# Minibinder design against a Methanocella iron-molybdenum cofactor biosynthesis domain protein

An aspartate in a loop, flanked by a proline and a nearby isoleucine, was the landmark of this site on the dinitrogenase iron-molybdenum cofactor biosynthesis domain-containing protein from Methanocella. The starting design was a helical minibinder of 93 residues. All structures and binding effects here are model predictions, and none was measured experimentally.

Target sequence: MKVCIPKSDAKVSRHFGKAPEFAFYTVEEGKVTCTEFVPNPGREKGQVPHLIIEHQATHVVAAAIGPQAVGIFHEKSIEVYPDAIGMVDTILERFLKGELKPAVNKSQTPCAGDNICGVKNN

Starting design: SKSIRELIDEAREVIRELRKEITSELVIRLIRLLYELKELVGEEFLEDVETAIEVMKRFLRRYRKDPKGISEEYKEFALDFVQDFLDELEASQ

Predicted structure:
């Protein structure tokens, strides 16, 4: 598998699309076998998910990530792990131990009975 | 009927209360204010407001499941993310 973590220096970037660079970890049999750092090439909206797809990520671990990016990744069968806050090395270790929670797929999540699903203006 | 500035002010007050004590009611109110803002902001802010909404929706789900398991670091991240969005939005007005 290949795990992408948006980063700012040693920390997971707070905003997925505004990260200065992306770390890509190739993982084989539970071990990191390759590490690649790719700078964010620009500040144009919507280009970051496609960059990550082109680098063949299978998993994305991020802090804040919006529903459009999650949707794009899910259409490509890429698992997304939001709310990953802290040092990249610590977060990667927790991910490899299975301690992070994935984002829920919208097509599998019914909206019935949930106050936050379909919240409207009064 | 409310202006963007009025909604920003209300959202900031809710964030201030959430920093003191987390309640589902306050988180839900913040989400509703963000949805109201979404209907008023320009296209350049749509992705940002939707991200803020998703951050707070995940926060609410985690809080409801395990209120005592919400770390100070996670709380500060979520509230600060929304605060930063509100500050950027205000600066554009």
């Amino acid at each position: 598998m290949k795990v992408c973590i948006p980063k700012s220096d040693a920390k997971v970037s707070r905003h997925f699309g505004k990260a200065p660079e992306f770390a890509f970890y190739t993982v084989e049999e539970g071990k990191v076998t390759c590490t690649e750092f790719v700078p964010n090439p620009g500040r144009e909206k919507g280009q970051v998910p496609h960059l990550i797809i082109e680098h063949q990520a299978t998993h994305v671990v991020a802090a804040a990530i919006g529903p459009q990016a999650v949707g794009i990744f899910h259409e490509k069968s890429i698992e997304v792990y939001p709310d990953a806050i802290g040092m990249v090395d610590t977060i990667l270790e927790r991910f490899l131990k299975g301690e992070l929670k994935p984002a829920v797929n919208k097509s599998q999540t019914p909206c019935a009975g949930d106050n936050i699903c379909g919240v409207k203006n009064n | 009927s409310k202006s963007i500035r009025e909604l920003i002010d209300e959202a900031r007050e809710v964030i201030r209360e959430l920093r003191k004590e987390i309640t589902s009611e306050l988180v839900i109110r913040l989400i509703r204010l963000l949805y109201e803002l979404k209907e008023l902001v320009g296209e350049e802010f749509l992705e940002d407001v939707e991200t803020a909404i998703e951050v707070m929706k995940r926060f609410l789900r985690r809080y409801r499941k395990d209120p005592k398991g919400i770390s100070e670091e996670y709380k500060e991240f979520a509230l600060d993310f929304v605060q930063d969005f509100l500050d950027e939005l205000e600066a554009s007005q």

Binder helices 3 and 4 covered that aspartate, target Asp83, along with the target's Ala63–Pro67 stretch and its Arg14 and His15. Every mutation below was in the binder, and each variant was compared with the working design, the best one up to that point.

## Variant 1

With p.Ile28Tyr and p.Arg32Tyr, predicted binding stayed about the same, and neither was kept. Both helix 2 positions had only grazed the target. Tyr28 gained a hydrogen bond to target Asn122, while Tyr32 found no stable partner and binder Glu50 lost its hydrogen bond to target Gln68.

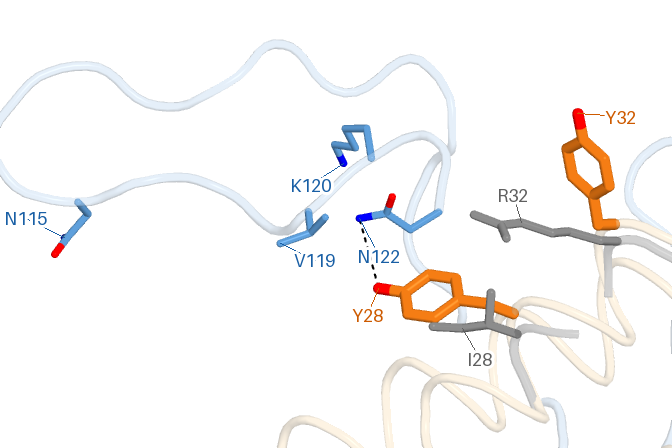
Mutations p.Ile28Tyr and p.Arg32Tyr near target Asn115, Lys120 and Asn122, with old side chains gray, new ones orange and target residues blue. These views use one predicted model apiece and draw its polar contacts as dashes; the discussion ignores those that don't recur across predictions.

## Variant 2

The pair p.Glu47Leu and p.Arg58Pro was predicted to bind far more weakly. Leu47 reached target Gln68, but Pro58 gave up arginine's contact with target Pro82 and salt bridge to Asp83, and the binder shifted. Proline lacks a backbone NH and may have distorted helix 3.

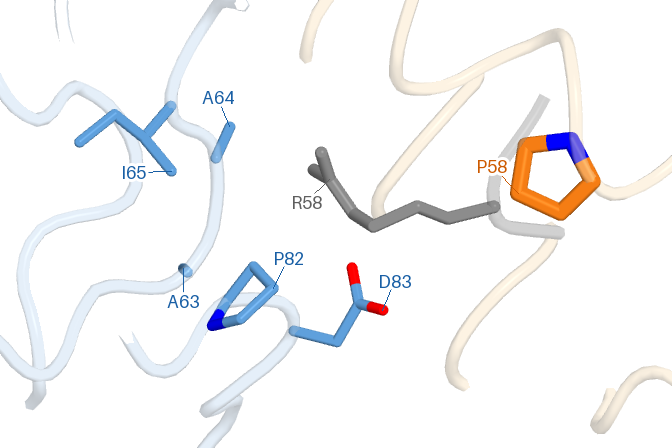
Mutation p.Arg58Pro beside target Pro82 and Asp83.

## Variant 3

Combining p.Ile31Val and p.Val55His gave what was expected to be a much weaker binder. The shorter Val31 no longer reached target Val119. His55 traded valine's nonpolar contact with target Ala64 for a hydrogen bond to Asp83. The binder moved, perhaps because the ring was too bulky for that spot.

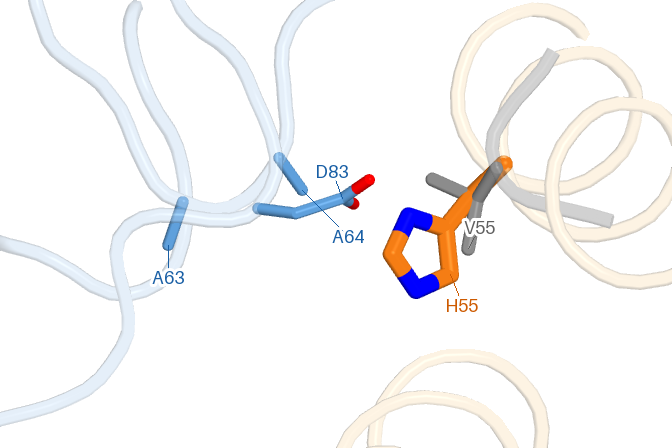
Mutation p.Val55His with target Ala63, Ala64 and Asp83.

## Variant 4

The variant carrying p.Glu47Arg and p.Phe81Gly was predicted to bind much more weakly. Arg47 lay against target Lys45, a like charge. Gly81 removed the helix 4 ring that had covered target His15 and Ala64, and the binder was displaced. Either change could have been responsible.

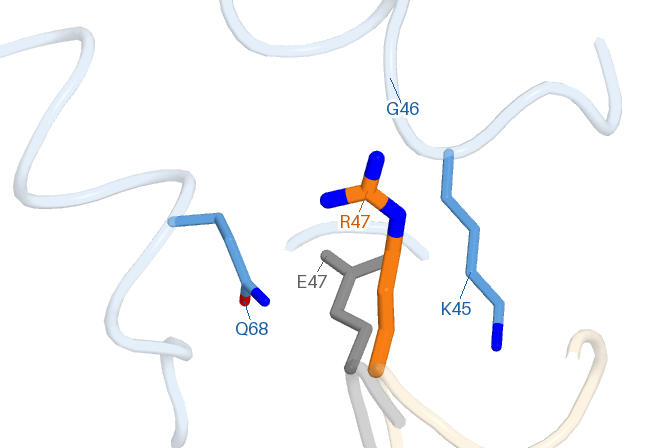
Mutation p.Glu47Arg near target Lys45 and Gln68.

## Variant 5

With p.Tyr35Phe and p.Glu36Lys, the design was expected to be a stronger binder, and this became the working design. Tyr35 had merely brushed target Ile116, whereas Phe35 rested against target Asp114. Position 36 had no lasting contact in either form. Binder Arg32 also met target Ile116, and binder Lys57 hydrogen-bonded to the backbone of target Cys111. Helix 2 may have settled closer, although neither mutation was tested alone.

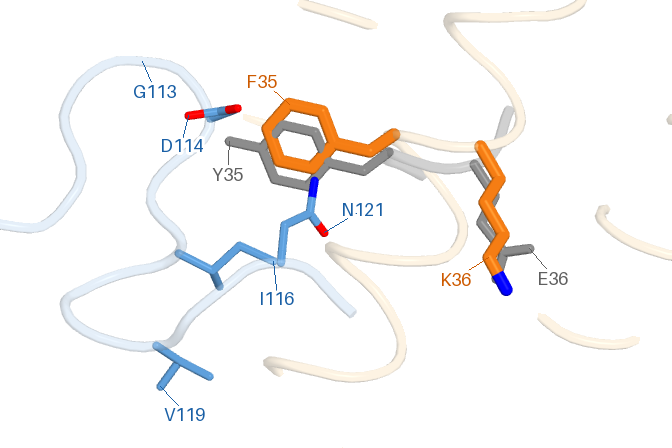
Mutations p.Tyr35Phe and p.Glu36Lys near target Asp114 and Ile116.

## Variant 6

Introducing p.Arg5Lys and p.Glu54Ala left predicted binding essentially unchanged, and they were dropped. Position 5 lay away from the target. Ala54 lost glutamate's salt bridge to target Lys106 and most of its contact with Pro67. The recent Arg32 and Lys57 contacts also vanished, suggesting that none of these was essential.

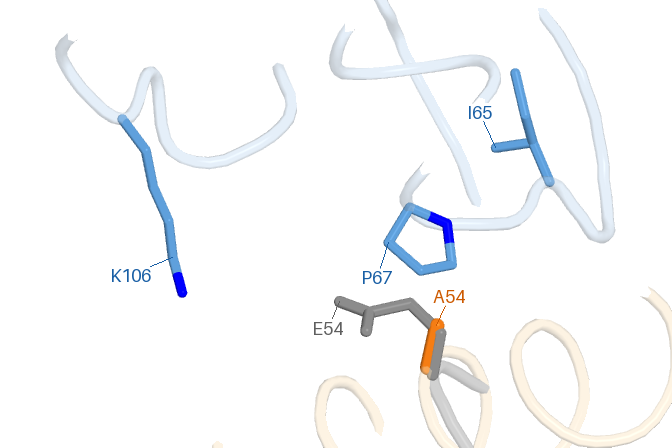
Mutation p.Glu54Ala with target Ile65, Pro67 and Lys106.

## Variant 7

Together, p.Glu47Ile, p.Val55Lys, p.Lys57Phe and p.Phe81Tyr were predicted to make binding far weaker. No reliable placement of the binder emerged, so the new contacts were unknown. Lys55 put a charge where valine had met target Ala64, and Phe57 could not reproduce lysine's hydrogen bonds to the target backbone, but the cause remained uncertain.

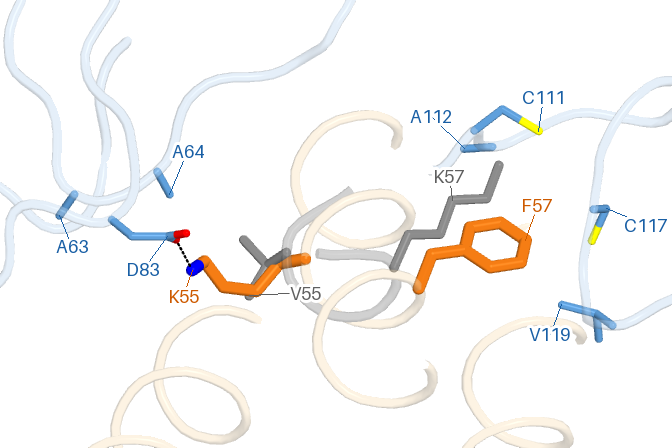
Mutations p.Lys57Phe and p.Val55Lys with target Ala64, Asp83 and Cys111.

## Variant 8

The set p.Phe35Tyr, p.Arg64Gln, p.Asp84Glu and p.Ala91Lys was expected to yield a weaker binder. Tyr35 added a hydrogen bond to the backbone of target Asp114, Glu84 preserved the salt bridge to target Arg14, and Lys91 stayed clear of the target. Gln64 lost arginine's hydrogen bond to the backbone of target Cys117, and binder Leu60 left that cysteine too, possibly loosening this edge.

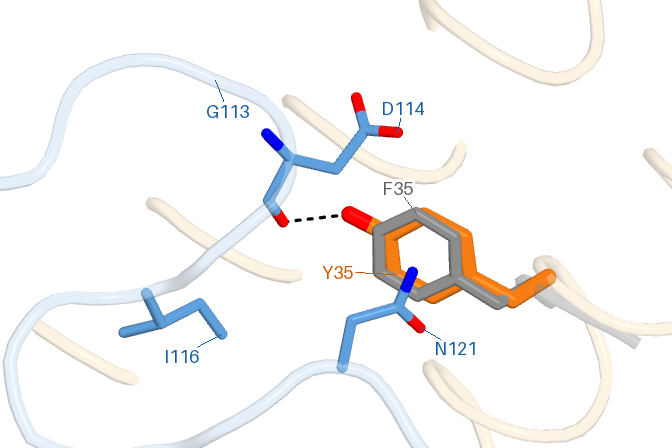
Mutation p.Phe35Tyr near target Asp114 and Ile116.

## Variant 9

With p.Arg58Glu, p.Arg64Met, p.Glu73Gln and p.Phe81Glu, the design was predicted to bind far more weakly. Glu58 replaced a salt bridge to target Asp83 with a probably repulsive pairing of like charges, and Met64 lost the bond to target Cys117. Gln73 remained on target Ile85. Glu81 gained a salt bridge to target Arg14 but placed a carboxylate against nonpolar Ala64, which may have been costly.

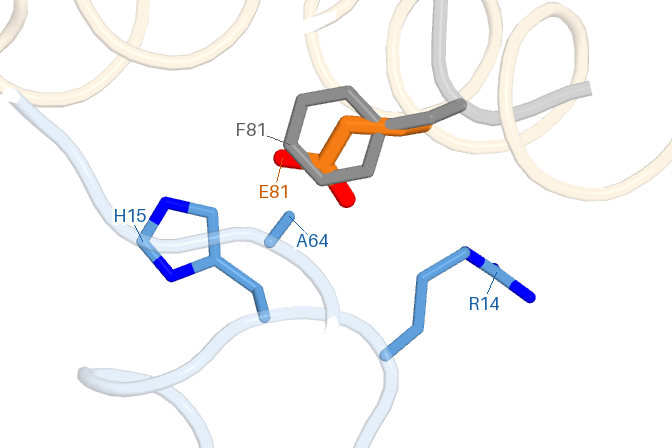
Mutation p.Phe81Glu with target Arg14, His15 and Ala64.

## Variant 10

A much weaker binder was expected from p.Arg32Glu, p.Asp48Ile, p.Arg64Asn and p.Glu73Lys. Glu32 lost contact with target Ile116 and Lys120, Ile48 could not retain aspartate's salt bridge to target Lys18, and Asn64 let go of target Cys117. Lys73 added a hydrogen bond to the backbone of target Ile85, apparently too little to offset the combined losses.

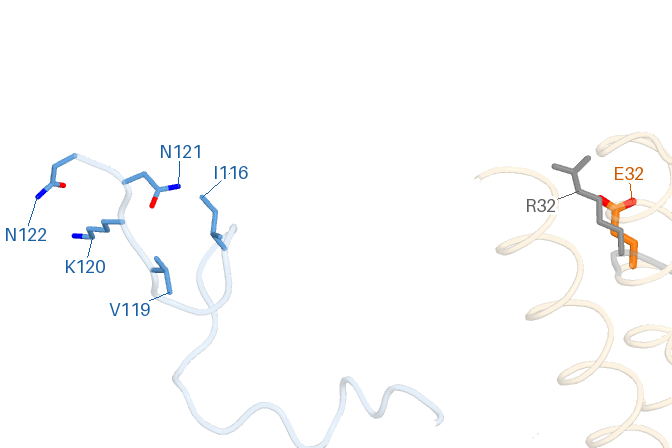
Mutation p.Arg32Glu near target Ile116, Val119 and Lys120.

## Variant 11

The combination of p.Ile28Pro, p.Asp48Glu, p.Phe81Tyr and p.Glu88Tyr was predicted to bind more weakly. Pro28 lost isoleucine's contacts with target Ile116 and Val119 and may have strained helix 2. Glu48 stayed paired with target Lys18, while Tyr88 forfeited its own salt bridge to that lysine. Tyr81 still covered target His15 and Ala64 and added a hydrogen bond to the histidine.

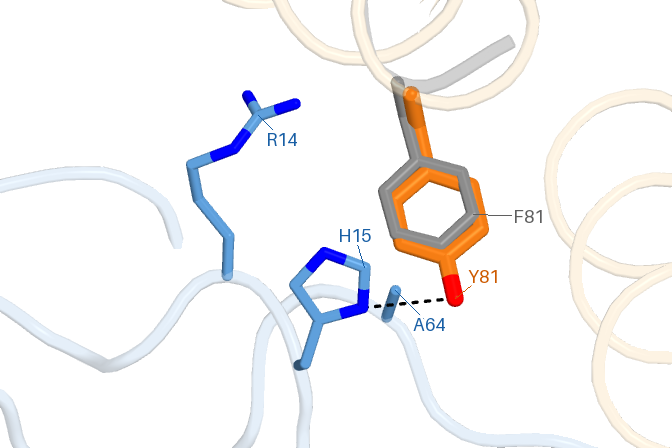
Mutation p.Phe81Tyr with target Arg14, His15 and Ala64.

## Variant 12

The mutations p.Gly42Ser and p.Arg58Asn made little difference to predicted binding and were not retained. Loop position 42 remained out of contact. Asn58 only skimmed target Pro82 and Asp83, so arginine's salt bridge seemed dispensable. The earlier proline and glutamate variants had probably suffered from something beyond its loss.

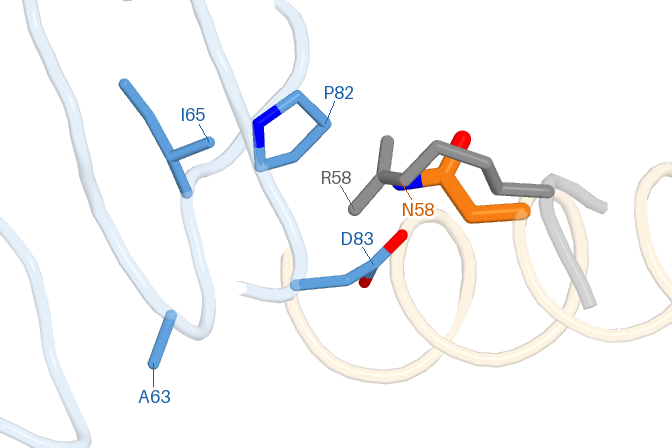
Mutation p.Arg58Asn beside target Pro82 and Asp83.

## Variant 13

Pairing p.Phe35Tyr with p.Phe77Leu was expected to produce a far weaker binder. Tyr35 stayed against target Asp114. On helix 4, Leu77 kept target Ala63 and Ile85 and touched Arg14, but no longer reached Ala64. A flat ring may have filled this surface better, though the restored tyrosine could also have contributed.

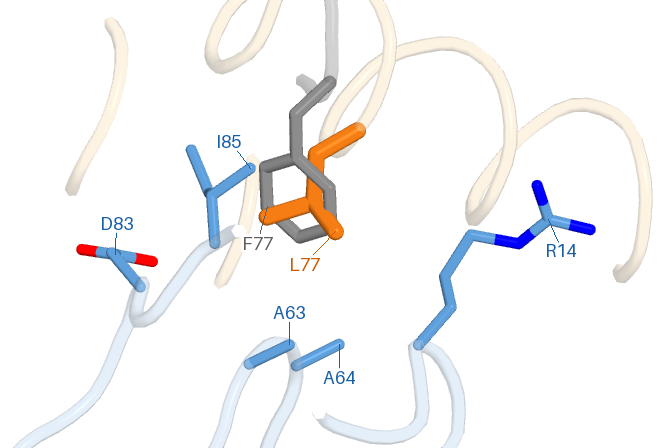
Mutation p.Phe77Leu with target Arg14, Ala63, Ala64 and Ile85.

## Variant 14

Predicted binding held roughly level with p.Glu47Asp and p.Asp84Gln, and the working design stood. Asp47 made only glancing contacts with the target. Neutral Gln84 gave up the salt bridge to target Arg14, which suggested that this charge pair contributed little.

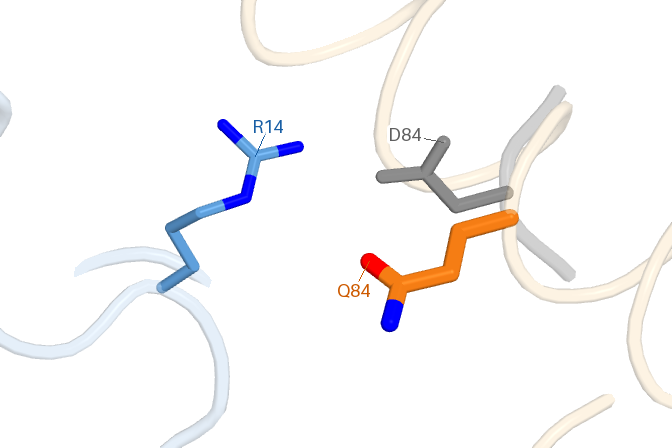
Mutation p.Asp84Gln beside target Arg14.

## Variant 15

When p.Glu47Asp was combined with p.Arg58Asn, the design was expected to bind about as well as before and was not adopted. Asp47 just brushed target His15. Asn58 lay against target Asp83 without a salt bridge, again indicating that a neutral polar residue was tolerated there.

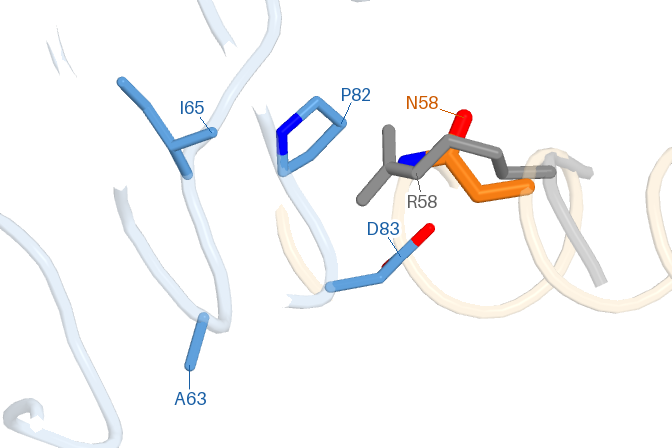
Mutation p.Arg58Asn with target Ile65, Pro82 and Asp83.

## Variant 16

The variant with p.Ile31Met, p.Glu73Met, p.Tyr74Arg and p.Asp84Thr was predicted to bind more tightly and became the working design. Met31 maintained contact with target Ile116, and Met73 offered target Ile85 a nonpolar neighbor in place of glutamate. Arg74 hydrogen-bonded to the backbone of target Asp83, which tyrosine had also bonded, and brought a complementary charge nearby. Thr84 lost the salt bridge to target Arg14, which now lay against binder Phe81. Better matching around Asp83 and Ile85 was a plausible explanation, but no mutation was isolated.

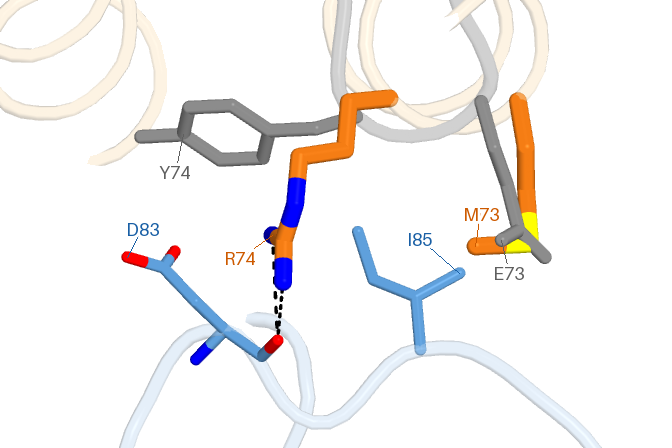
Mutations p.Tyr74Arg and p.Glu73Met with target Asp83 and Ile85.

## Variant 17

With p.Phe35Arg, p.Lys38Leu, p.Thr51Asp and p.Glu54Phe, the design was expected to be a much weaker binder. Arg35 lost phenylalanine's contact with target Ile116, and position 38 remained unengaged. Thr51 had nestled against target Ala64, Ile65 and Gly66, whereas Asp51 hydrogen-bonded to target His15. Phe54 spread over target Ile65 to Pro67, but the binder shifted and its Val55 left Ala64. A charge at position 51 may have suited this largely nonpolar surface poorly.

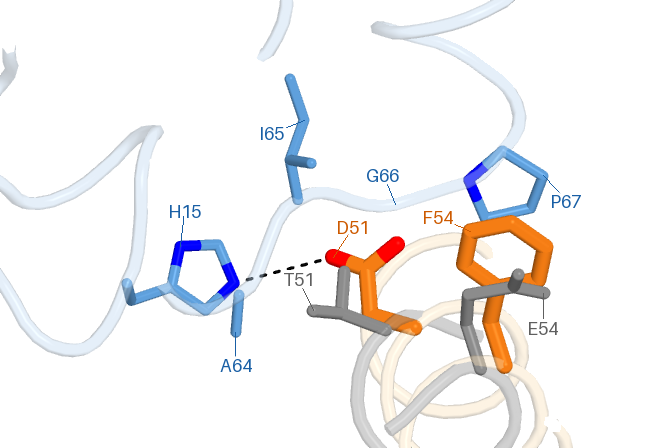
Mutations p.Thr51Asp and p.Glu54Phe with target His15 and Ala64 through Pro67.

## Variant 18

The set p.Lys38Pro, p.Glu39Lys, p.Phe77Ala and p.Phe81Tyr was predicted to bind far more weakly. Positions 38 and 39 made no lasting contact, although proline could have disturbed helix 2. Ala77 retained only target Ile85, uncovering Arg14, Ala63 and Ala64. Tyr81 again hydrogen-bonded to target His15, which apparently did not compensate.

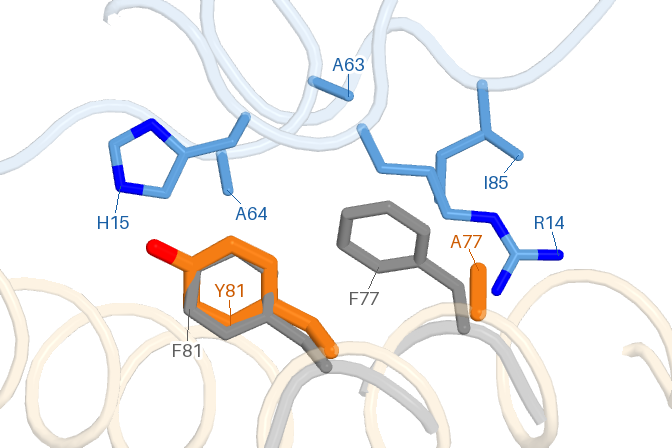
Mutations p.Phe81Tyr and p.Phe77Ala with target Arg14, His15, Ala63, Ala64 and Ile85.

## Final design

Variant 16 was the best overall and was predicted to bind more tightly than the starting design, through a confidently modelled interface. It carried p.Ile31Met, p.Tyr35Phe, p.Glu36Lys, p.Glu73Met, p.Tyr74Arg and p.Asp84Thr.

Final sequence: SKSIRELIDEAREVIRELRKEITSELVIRLMRLLFKLKELVGEEFLEDVETAIEVMKRFLRRYRKDPKGISEMRKEFALDFVQTFLDELEASQ

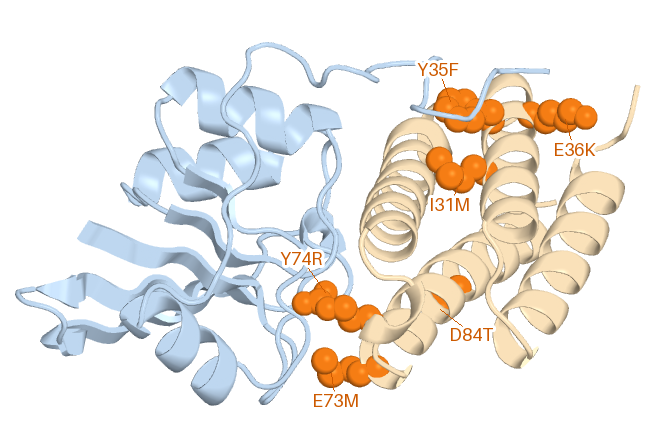
The final complex, with the target pale blue, the binder pale orange and side chains that differ from the start as orange spheres.

## What the predictions favored

The predictions favored a largely nonpolar center around target Ala64, with compact, uncharged Thr51 and Val55 on binder helix 3 and aromatic Phe77 and Phe81 on helix 4. Every variant altering one of these was predicted to bind more weakly, although each carried other mutations too.

Around that center, the preferred binder set nonpolar Met31 and Phe35 against target Ile116, and Met73 against target Ile85. Binder Arg58, Arg62 and Arg74 surrounded target Asp83, while binder Asp48 and Glu88 paired with target Lys18. Position 58 also accepted asparagine, and the salt bridges from binder positions 54 and 84 appeared optional.

The predictions argued against prolines within helices, an acidic residue facing target Asp83, smaller side chains at binder positions 77 and 81, and trading central nonpolar contact for an extra hydrogen bond or salt bridge.